Changing a minibinder against a PTS sugar transporter subunit IIA

The starting design is a 94-residue helical minibinder that lays its first helix across the PTS sugar transporter subunit IIA of Lacrimispora sp., with its second helix alongside. Every structure here is a computer model, and every outcome reflects a prediction of the interface, with no affinity measured.

Target: MLKEMLKNKITVMNQAGGWQEAIRIAAVPLLEEEFIQGEYVNAMINSVQENGPYIVILPQIAIPHARPENGVLKTGLSMLKLSDSVVFPGSIEVRLLIILAAKDSDRHMELISELAEVLMEDDIVNGILAAKVPEEIMELL

Starting binder: EEEETEEEREEKKEKRIKKLKIIMKILKALIRDAGPDEMEQLAKLAEKLMRKVINEFKEETDDEEEIKEAREVAEEYAEEIMQEIEEKIEKKKQ

Predicted starting complex, target first:
């Protein structure tokens, strides 16, 4: 399920101009295919500004998300992997951003379970962080 | 079975506990962002996912001590999640 959802939604870069730009870049595939509206991107950024970096769940890994009513049109995921970290509020370094856009709580449950299967495997996570092109990440899924 | 080493058993247990922790961390983050109409649903989701992971533990091992440890970890995270929910409910009553 994750592999299909991330098809053509993975971006690999060296660096971004900050954590807000990293979120915007990660969102581009979802915006272009109308999974989300610009409102959702703003909501994700505002939530980090208001609540701190609560979306950083593991070293180097953030799961940006916001409420579905803030512009989610279709359930989807996107991923941005950076070679150089961006720094979130609280001096927290992040190299992997996985945007979670779910239409409702049932879709959240499906995505959470699938993400945990990937993120629990150190070898897969290390492979994702070492990837130089999106295809290398897709091969790990 | 006498062939699975203690080291191998410990590694499998650590993976199962790690998956549970990751699920609970993501749920905790979602609850902090939830609106009023989503909080009850997210609490039910947390309970459902905890039960799912505990049942997976039971399918992969019959070691009652491992299952007990998994429940204790799940209960610890559940208490934290319930505190987050209670705090959000109290703020709305004000």
């Amino acid at each position: 399920m994750l592999k299909e959802m991330l098809k053509n939604k993975i971006t690999v870069m060296n660096q971004a101009g900050g954590w807000q730009e990293a979120i915007r870049i990660a969102a581009v595939p979802l915006l272009e295919e109308e999974f989300i509206q610009g409102e959702y991107v703003n909501a994700m950024i505002n939530s980090v500004q208001e609540n701190g970096p609560y979306i950083v769940i593991l070293p180097q890994i953030a799961i940006p998300h916001a409420r579905p009513e803030n512009g989610v049109l279709k359930t989807g995921l996107s991923m941005l992997k950076l070679s150089d970290s961006v720094v979130f509020p609280g001096s927290i370094e992040v190299r992997l951003l996985i945007i979670l856009a779910a239409k409702d709580s049932d879709r959240h449950m499906e995505l959470i379970s699938e993400l945990a299967e990937v993120l629990m495997e150190d070898d897969i996570v290390n492979g994702i962080l070492a990837a130089k092109v999106p295809e290398e990440i897709m091969e790990l899924l | 079975e006498e062939e699975e080493t203690e080291e191998e058993r410990e590694e499998k247990k650590e993976k199962r506990i790690k998956k549970l922790k990751i699920i609970m961390k993501i749920l905790k983050a979602l609850i902090r962002d939830a609106g009023p109409d989503e909080m009850e649903q997210l609490a039910k989701l947390a309970e459902k996912l905890m039960r799912k992971v505990i049942n997976e533990f039971k399918e992969e091992t019959d070691d009652e001590e491992e299952i007990k440890e998994a429940r204790e970890v799940a209960e610890e995270y559940a208490e934290e999640i319930m505190q987050e929910i209670e705090e959000k409910i109290e703020k709305k009553k004000q």

In the middle of the binder's first helix, Ile22, Ile23, Ile26 and Leu30 cover a largely hydrophobic target surface that includes Ile57, Leu58, Ile112, Ala116 and Leu119. Toward one end, binder lysines pair with the target's Glu117, Glu121 and Asp122. At the other, binder Asp33 meets the target loop running from His65 to Arg67. The second helix rests mainly on target Met109. Each mutant is compared with the incumbent, the best design so far, which is initially the starting binder.

The first mutant is Ile23Met + Ile26Phe. Both isoleucines lie in the first helix and touch target Ile112, with Ile23 also on Ala116 and Ile26 on Ile57. The pair is predicted to be deleterious. Phe26 reaches further, to the target's Ile63, Leu115 and Leu119, but Met23 trades its hydrophobic partners for Ser113, and binder Ala29 loses a backbone hydrogen bond to target His65. The larger side chains may disturb how the helix sits.

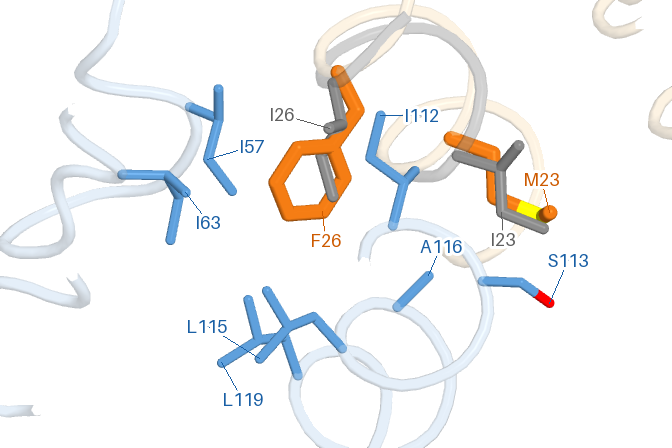
Ile23Met and Ile26Phe near target Ile57, Ile63, Ile112 and Ser113, with old side chains in gray, new ones in orange and target residues in blue. Here and below, any dashes link polar atoms that lie close in one sampled model; the text counts only contacts that most of the models share.

Next comes Ala29Gly + Leu45Met. Ala29 lies against target Tyr54 and bonds to His65, while Leu45, in the second helix, touches Met109. The prediction is strongly beneficial, and this mutant becomes the incumbent. Met45 spreads across the target's Ser105, His108 and Met109, whereas Gly29 hardly contacts anything. A long, flexible methionine may fit that helical face better, and losing a methyl group may relieve crowding near His65, but the two effects cannot be separated.

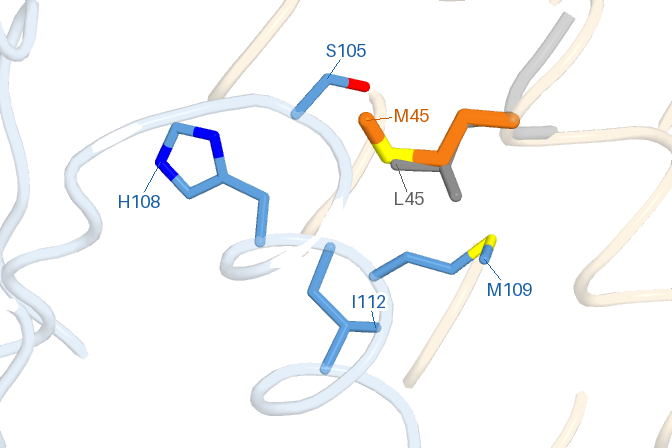
Leu45Met beside target Ser105, His108, Met109 and Ile112.

Ile26Ala + Asp33Met alters two first-helix positions. In the incumbent, Ile26 contacts the target's Ile57, Ile63 and Ile112, and Asp33 hydrogen-bonds to Tyr54 and His65. This combination is predicted to be deleterious. Ala26 keeps only Ile112, probably leaving hydrophobic space unfilled. Met33 lies against Tyr54 and His65 without the side-chain hydrogen bonds, so either change could be costly.

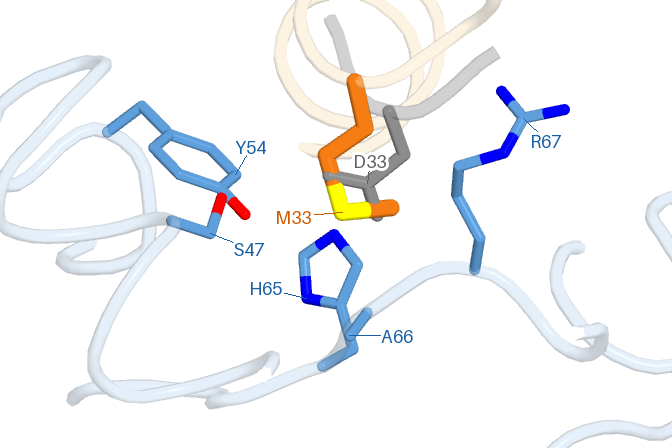
Asp33Met among target Ser47, Tyr54, His65, Ala66 and Arg67.

In Lys19Ala + Gly29Ser, the lysine being replaced lies along target Ala116 and Met120 and forms a salt bridge with Glu117, while the glycine only grazes Tyr54 and His65. The modelled effect is deleterious. Ala19 retains Met120 alone, and Ser29 gains hydrogen bonds to His65 and contact with Tyr54. The lost salt bridge could matter, or serine could be crowding the target loop despite its new bonds.

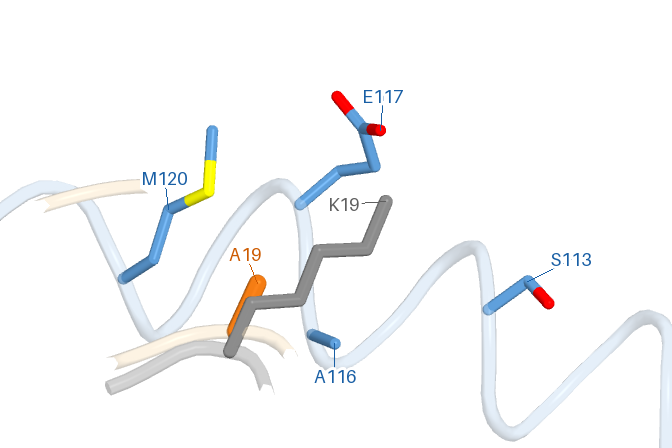
Lys19Ala near target Ala116, Glu117 and Met120.

Arg16Tyr + Gln41Glu changes one residue in each helix. Arg16 forms a salt bridge with target Glu117, and Gln41 hydrogen-bonds to Ser105. Together the changes are predicted to be beneficial, and both are carried forward. Tyr16 finds no stable partner, Glu41 keeps the bond to Ser105, and binder Leu30 and Asp33 gain hydrogen bonds to target His65 and Ser47, respectively. A carboxylate is a good acceptor for a serine hydroxyl, which may help, though neither change is tested alone.

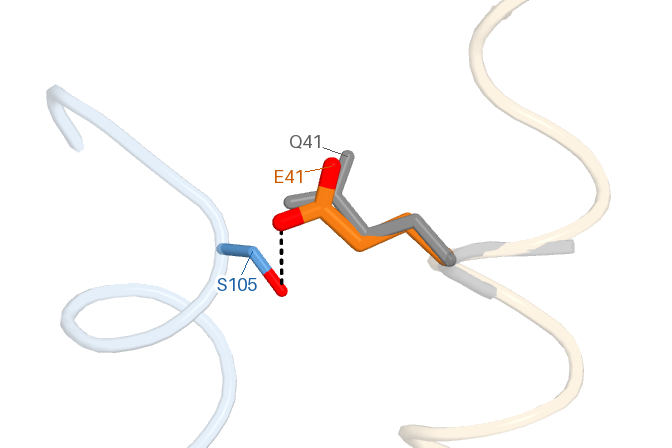
Gln41Glu next to target Ser105.

The mutant Asp33Ile + Gly35Glu concerns the end of the first helix and the loop after it. Asp33 now bonds to target Ser47 and His65, and Gly35 only brushes Arg67. The computed result is neutral, so the incumbent stays. Ile33 rests against the target's Tyr54, His65, Ala66 and Arg67, while Glu35 remains peripheral. Nonpolar contact may compensate for the missing hydrogen bonds, including backbone bonds that the incumbent makes from Gly29 and Leu30 to target His65.

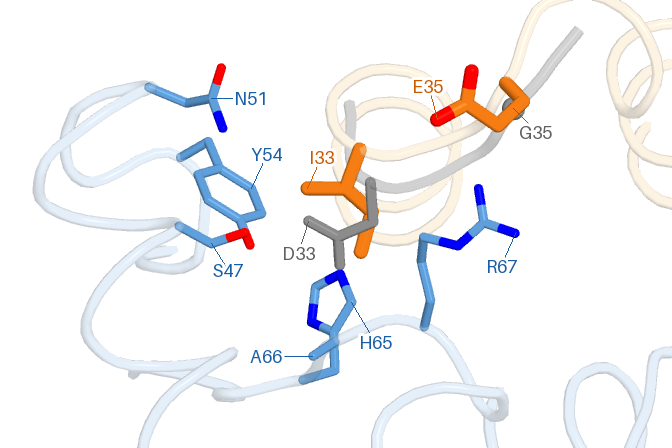
Asp33Ile and Gly35Glu near target Tyr54, His65, Ala66 and Arg67.

Glu38Asp + Lys48Gln lies wholly in the second helix. Glu38 pairs with target Arg67 while sitting near the similarly charged Glu69, and Lys48 leans on Met109. These changes are predicted to be neutral. Asp38 has the same charged neighbors and Gln48 still touches Met109, suggesting that neither the longer acid nor the lysine's charge is essential.

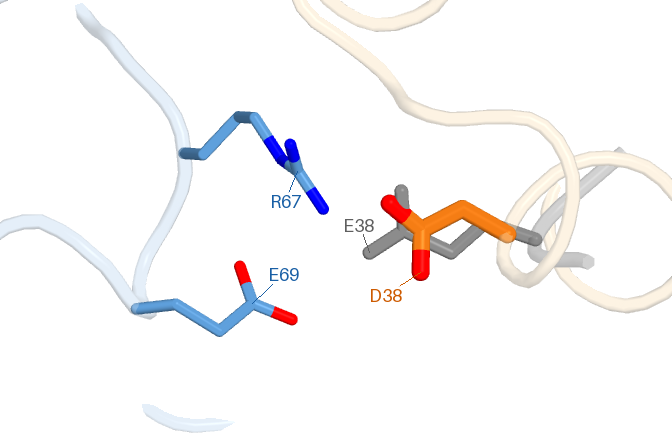
Glu38Asp beside target Arg67 and Glu69.

Asp33Met + Glu56Leu replaces two acids: Asp33, bonded to target Ser47 and His65, and second-helix Glu56, which sits close to the negative charge of target Glu117. The mutant is predicted to be strongly deleterious. Met33 makes contact without those bonds, Leu56 has no lasting partner, and binder Lys52 loses a hydrogen bond to target Ser113. Both mutants carrying Met33 fare poorly, hinting that it fits this polar site badly, although Leu56 may share the cost.

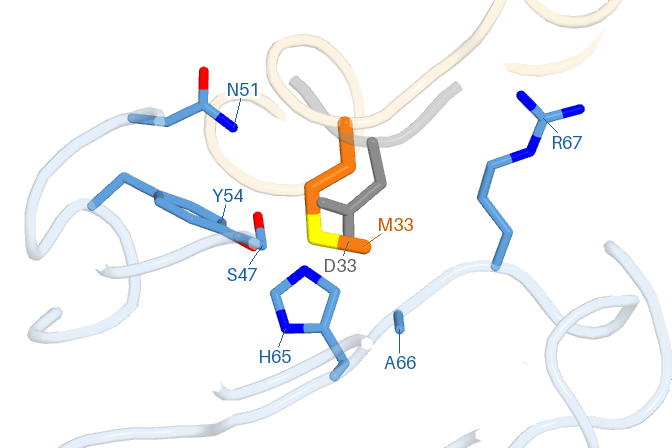
Asp33Met near target Ser47, Tyr54, His65 and Ala66.

With Ile26Leu + Ala34Ile, the residues replaced are an isoleucine on target Ile63 and Ile112 and a loop alanine at the fringe of Arg67. Here the prediction is strongly deleterious. Leu26 keeps its predecessor's partners and adds Ile57, and Ile34 scarcely reaches the target. However, binder Gly29 and Leu30 both lose their backbone bonds to target His65. A bulky, branched residue at 34 might distort the turn out of the helix, though the contacts do not establish this.

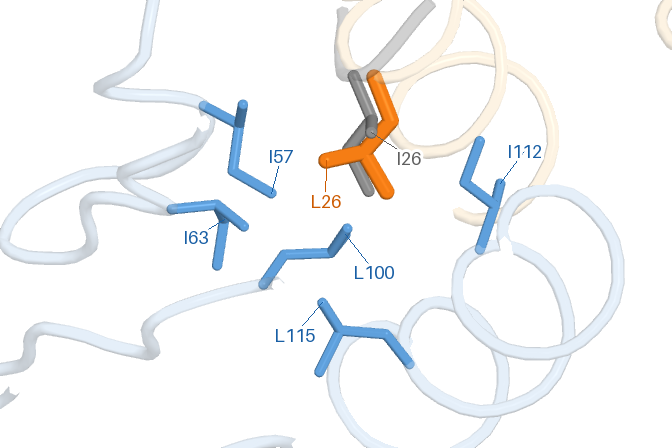
Ile26Leu among target Ile57, Ile63, Ile112 and Leu115.

Lys19Ala + Gly35Glu + Glu56Lys alters three charges. Lys19 forms a salt bridge with target Glu117, Glu56 sits near that same acid, and Gly35 barely reaches Arg67. The trio is predicted to be beneficial and becomes the incumbent. Lys56 now supplies the salt bridge to Glu117, Ala19 and binder Tyr16 touch target Met120, and Glu35 stays at the margin. Turning a repulsion into an attraction is a plausible explanation, and it may also make Lys19 dispensable.

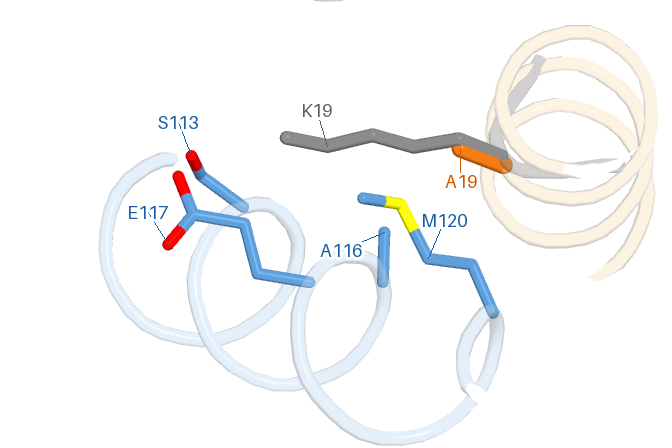
Lys19Ala facing target Ser113, Ala116, Glu117 and Met120.

In Ala19Gln + Gly29Ser, the alanine being changed touches target Met120, and the glycine bonds to His65 through its backbone. A deleterious effect is predicted. Gln19 adds contact with Ala116 and Ser29 again engages Tyr54 and His65, while binder Tyr16 leaves target Met120. Serine at 29 has now accompanied a setback with two different residues at 19, which suggests that there is little room for a side chain beside the target loop.

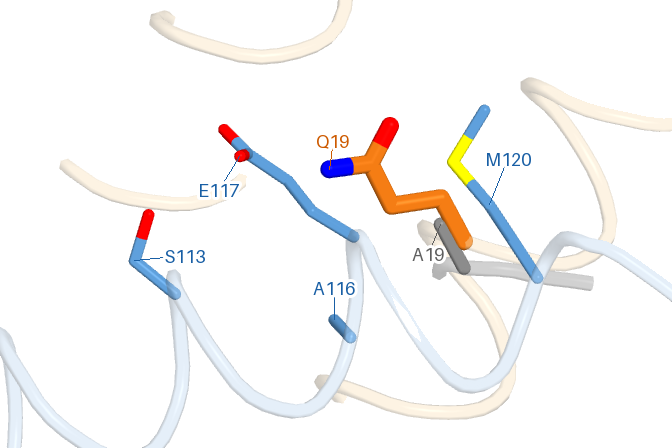
Ala19Gln near target Ala116, Glu117 and Met120.

Ile22Val + Lys25Glu + Arg32Leu runs along the first helix. Ile22 sits on the target's Leu58, Ala116 and Leu119, Lys25 on Ile57, and Arg32 on Asn51 and Tyr54. The set is predicted to be neutral. Each replacement keeps the same partners, so valine seems large enough at 22, and positions 25 and 32 probably contribute through their carbon chains more than their charges.

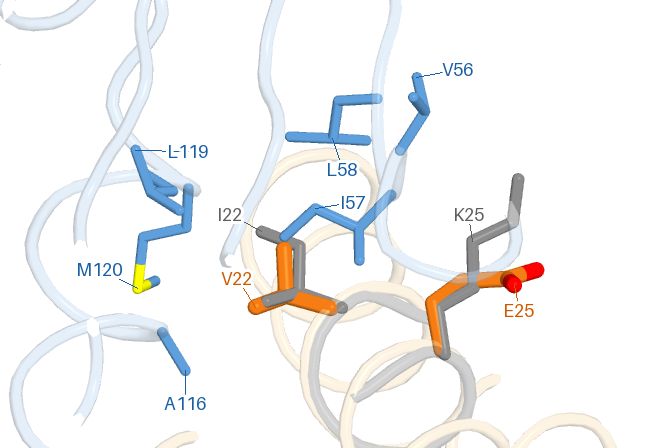
Ile22Val and Lys25Glu near target Ile57, Leu58, Ala116 and Leu119.

Asp33Ile + Glu60Arg pairs a residue bonded to target Ser47 and Arg67 with a second-helix residue that has no regular contact with the target. The modelled outcome is neutral. Ile33 gives up Ser47 but lies against Ala66 and Arg67 and keeps the backbone bond to Arg67. Arg60 stays clear of the interface, which probably explains why reversing its charge has no evident effect.

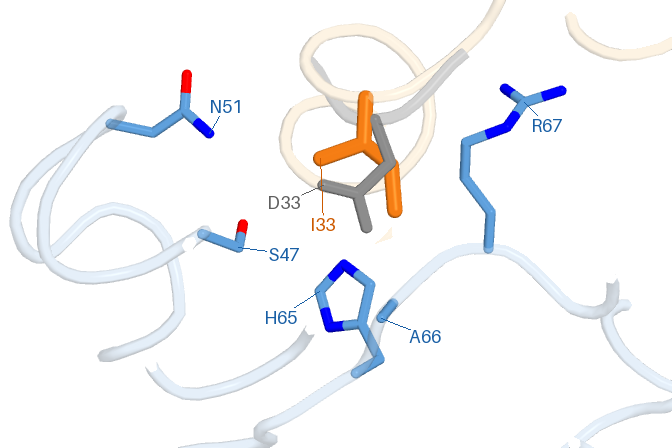
Asp33Ile beside target Ser47, Ala66 and Arg67.

Ile22Val + Asp33Ile combines a change over the target's Leu58, Ala116 and Leu119 with one at the residue bonded to Ser47 and Arg67. This too is predicted to be neutral. Val22 preserves its hydrophobic contacts, and Ile33 touches Tyr54, Ala66 and Arg67. The repeated tolerance of isoleucine suggests that position 33 need not be polar, and that shape may be what sets isoleucine apart from the longer methionine.

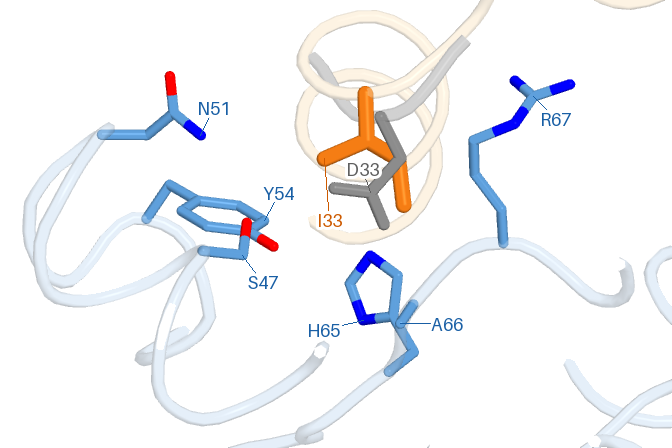
Asp33Ile near target Tyr54, Ala66 and Arg67.

For Ile23Val + Lys25Glu, the original contacts are target Ile112 and Ala116 at position 23 and Ile57 at position 25. The prediction is neutral. Val23 lets go of Ala116 but holds Ile112, and Glu25 still lies on Ile57. A slightly smaller branched side chain apparently suffices at 23.

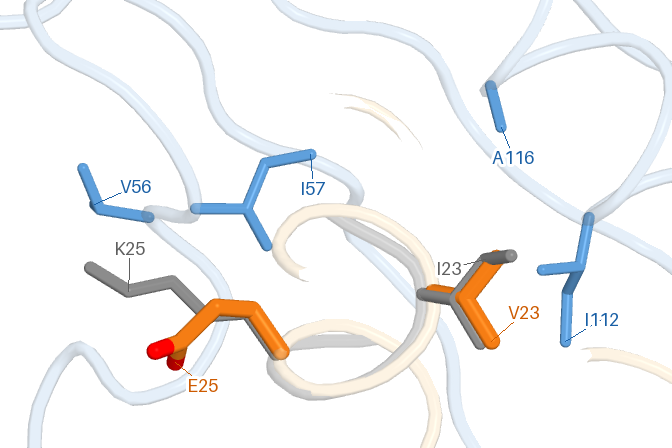
Ile23Val and Lys25Glu near target Ile57, Ile112 and Ala116.

Ile26Leu + Asp33Glu makes two conservative changes. Ile26 contacts the target's Ile57, Ile63 and Ile112, and Asp33 bonds to Ser47 and Arg67. Their combined effect is predicted to be neutral. Leu26 covers the same residues, while Glu33 keeps both bonds and adds one to Tyr54, although some contact with target His65 is lost elsewhere. Since leucine is tolerated here, Ala34Ile becomes the likelier cause of the earlier large setback with Ile26Leu.

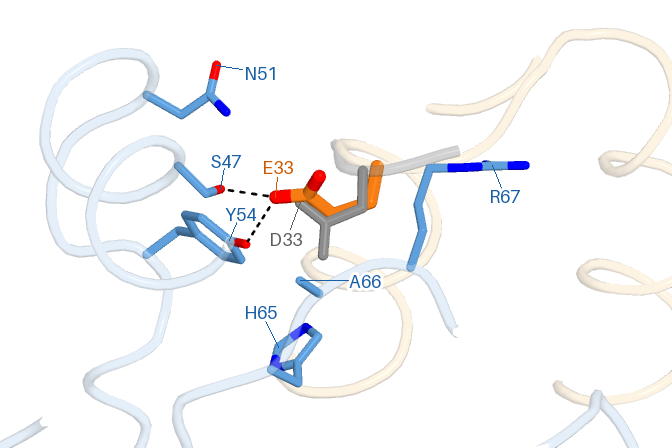
Asp33Glu among target Ser47, Tyr54 and Arg67.

Ala19Met + Glu38Tyr enlarges the alanine on target Met120 and replaces the glutamate paired with Arg67. The mutant is predicted to be deleterious. Met19 extends to Ala116 and Glu117, and Tyr38 rests on Ser105, leaving binder Glu35 to pair with target Arg67. That substitute salt bridge may be a poorer one, or methionine may crowd the region where binder Lys56 meets target Glu117.

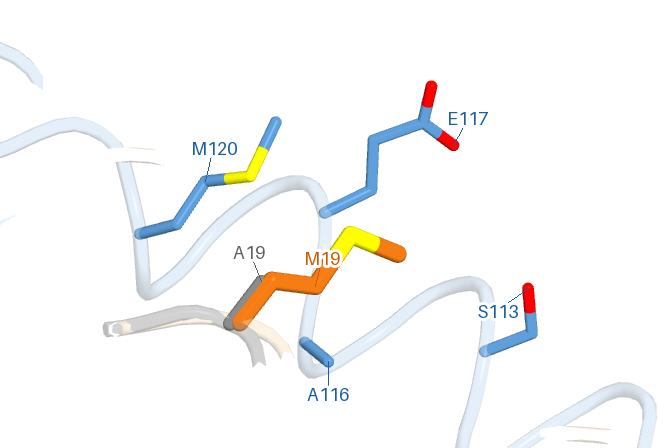
Ala19Met near target Ala116, Glu117 and Met120.

Lys15Leu + Leu49Pro touches both helices. Lys15 lies on target Met120 and forms a salt bridge with Glu121, while Leu49 contacts Met109, Ile112 and Ser113. The computed effect is strongly deleterious. Leu15 cannot make the salt bridge, Pro49 no longer reaches Ile112, and binder Met45 and Lys48 lose contact with target His108 and Met109, respectively. Proline lacks the backbone NH that a helix needs, so distortion of the second helix is a likely contributor.

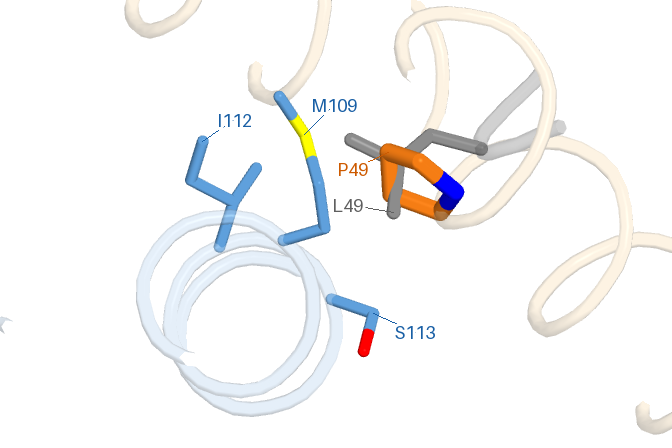
Leu49Pro beside target Met109, Ile112 and Ser113.

In Ala19Val + Lys28Arg + Glu38Asp, Ala19 touches target Met120, first-helix Lys28 has no steady partner, and Glu38 pairs with Arg67. These changes are predicted to be strongly deleterious. Each position keeps its role, but binder Lys15, Tyr16 and Lys18 lose contact with target Glu121, Met120 and Leu58, respectively. Asp38 was tolerated earlier, so suspicion falls on branched Val19 shifting this end of the helix, though the contacts hardly explain so large a drop.

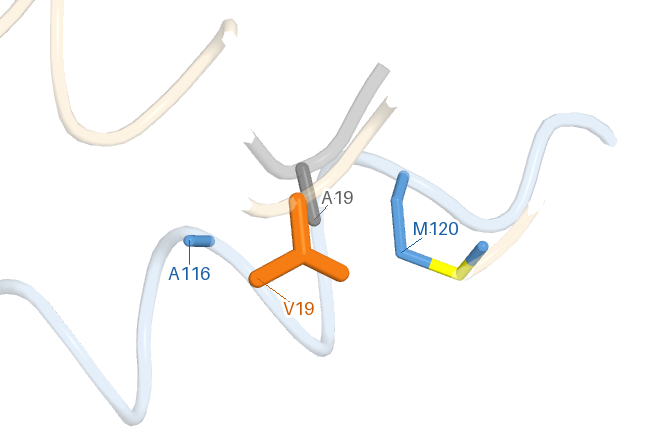
Ala19Val next to target Ala116 and Met120.

The best design overall carries Arg16Tyr + Lys19Ala + Ala29Gly + Gly35Glu + Gln41Glu + Leu45Met + Glu56Lys. It is predicted to be a large improvement on the starting binder, and its interface is modelled with confidence.

Final binder: EEEETEEEREEKKEKYIKALKIIMKILKGLIRDAEPDEMEELAKMAEKLMRKVINKFKEETDDEEEIKEAREVAEEYAEEIMQEIEEKIEKKKQ

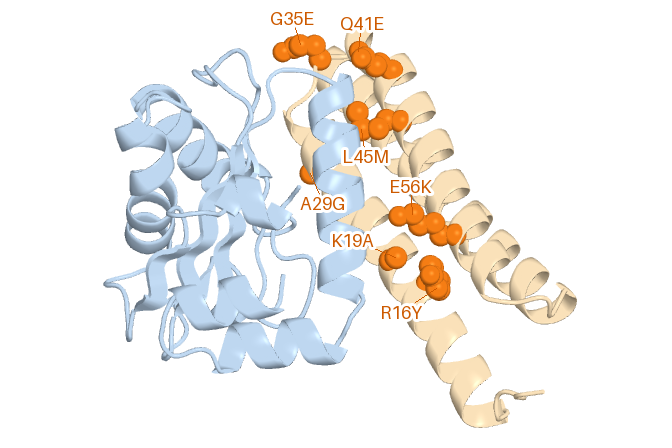
The final complex, with the target in pale blue, the binder in pale orange and side chains that differ from the start as orange spheres.

The predictions favor a binder with medium-sized aliphatic residues at 22, 23 and 26, covering the target's Ile57, Leu58, Ile63, Ile112, Ala116 and Leu119. Valine serves at 22 or 23 and leucine at 26, whereas mutants with alanine or phenylalanine at 26 do worse. Near the target's His65 loop, they favor glycine at binder position 29 next to Leu30, and aspartate, glutamate or isoleucine at 33. On the second helix, the preferred set is Glu41 against target Ser105, Met45 across His108 and Met109, and Leu49 on Met109 and Ile112.

Around this core, the models favor complementary charges: binder lysines at 15, 18 and 56 for the target's Glu121, Asp122 and Glu117, and an acid at 38 for Arg67. With Lys56 present, alanine is preferred at 19, while charge appears to matter little at 25, 32, 48 and 60. The predictions argue against serine at 29, methionine at 33, isoleucine at 34, valine at 19 and proline in the second helix. Because every mutant combines changes, these preferences are inferences, and they are firmest where a pattern recurs with different partners.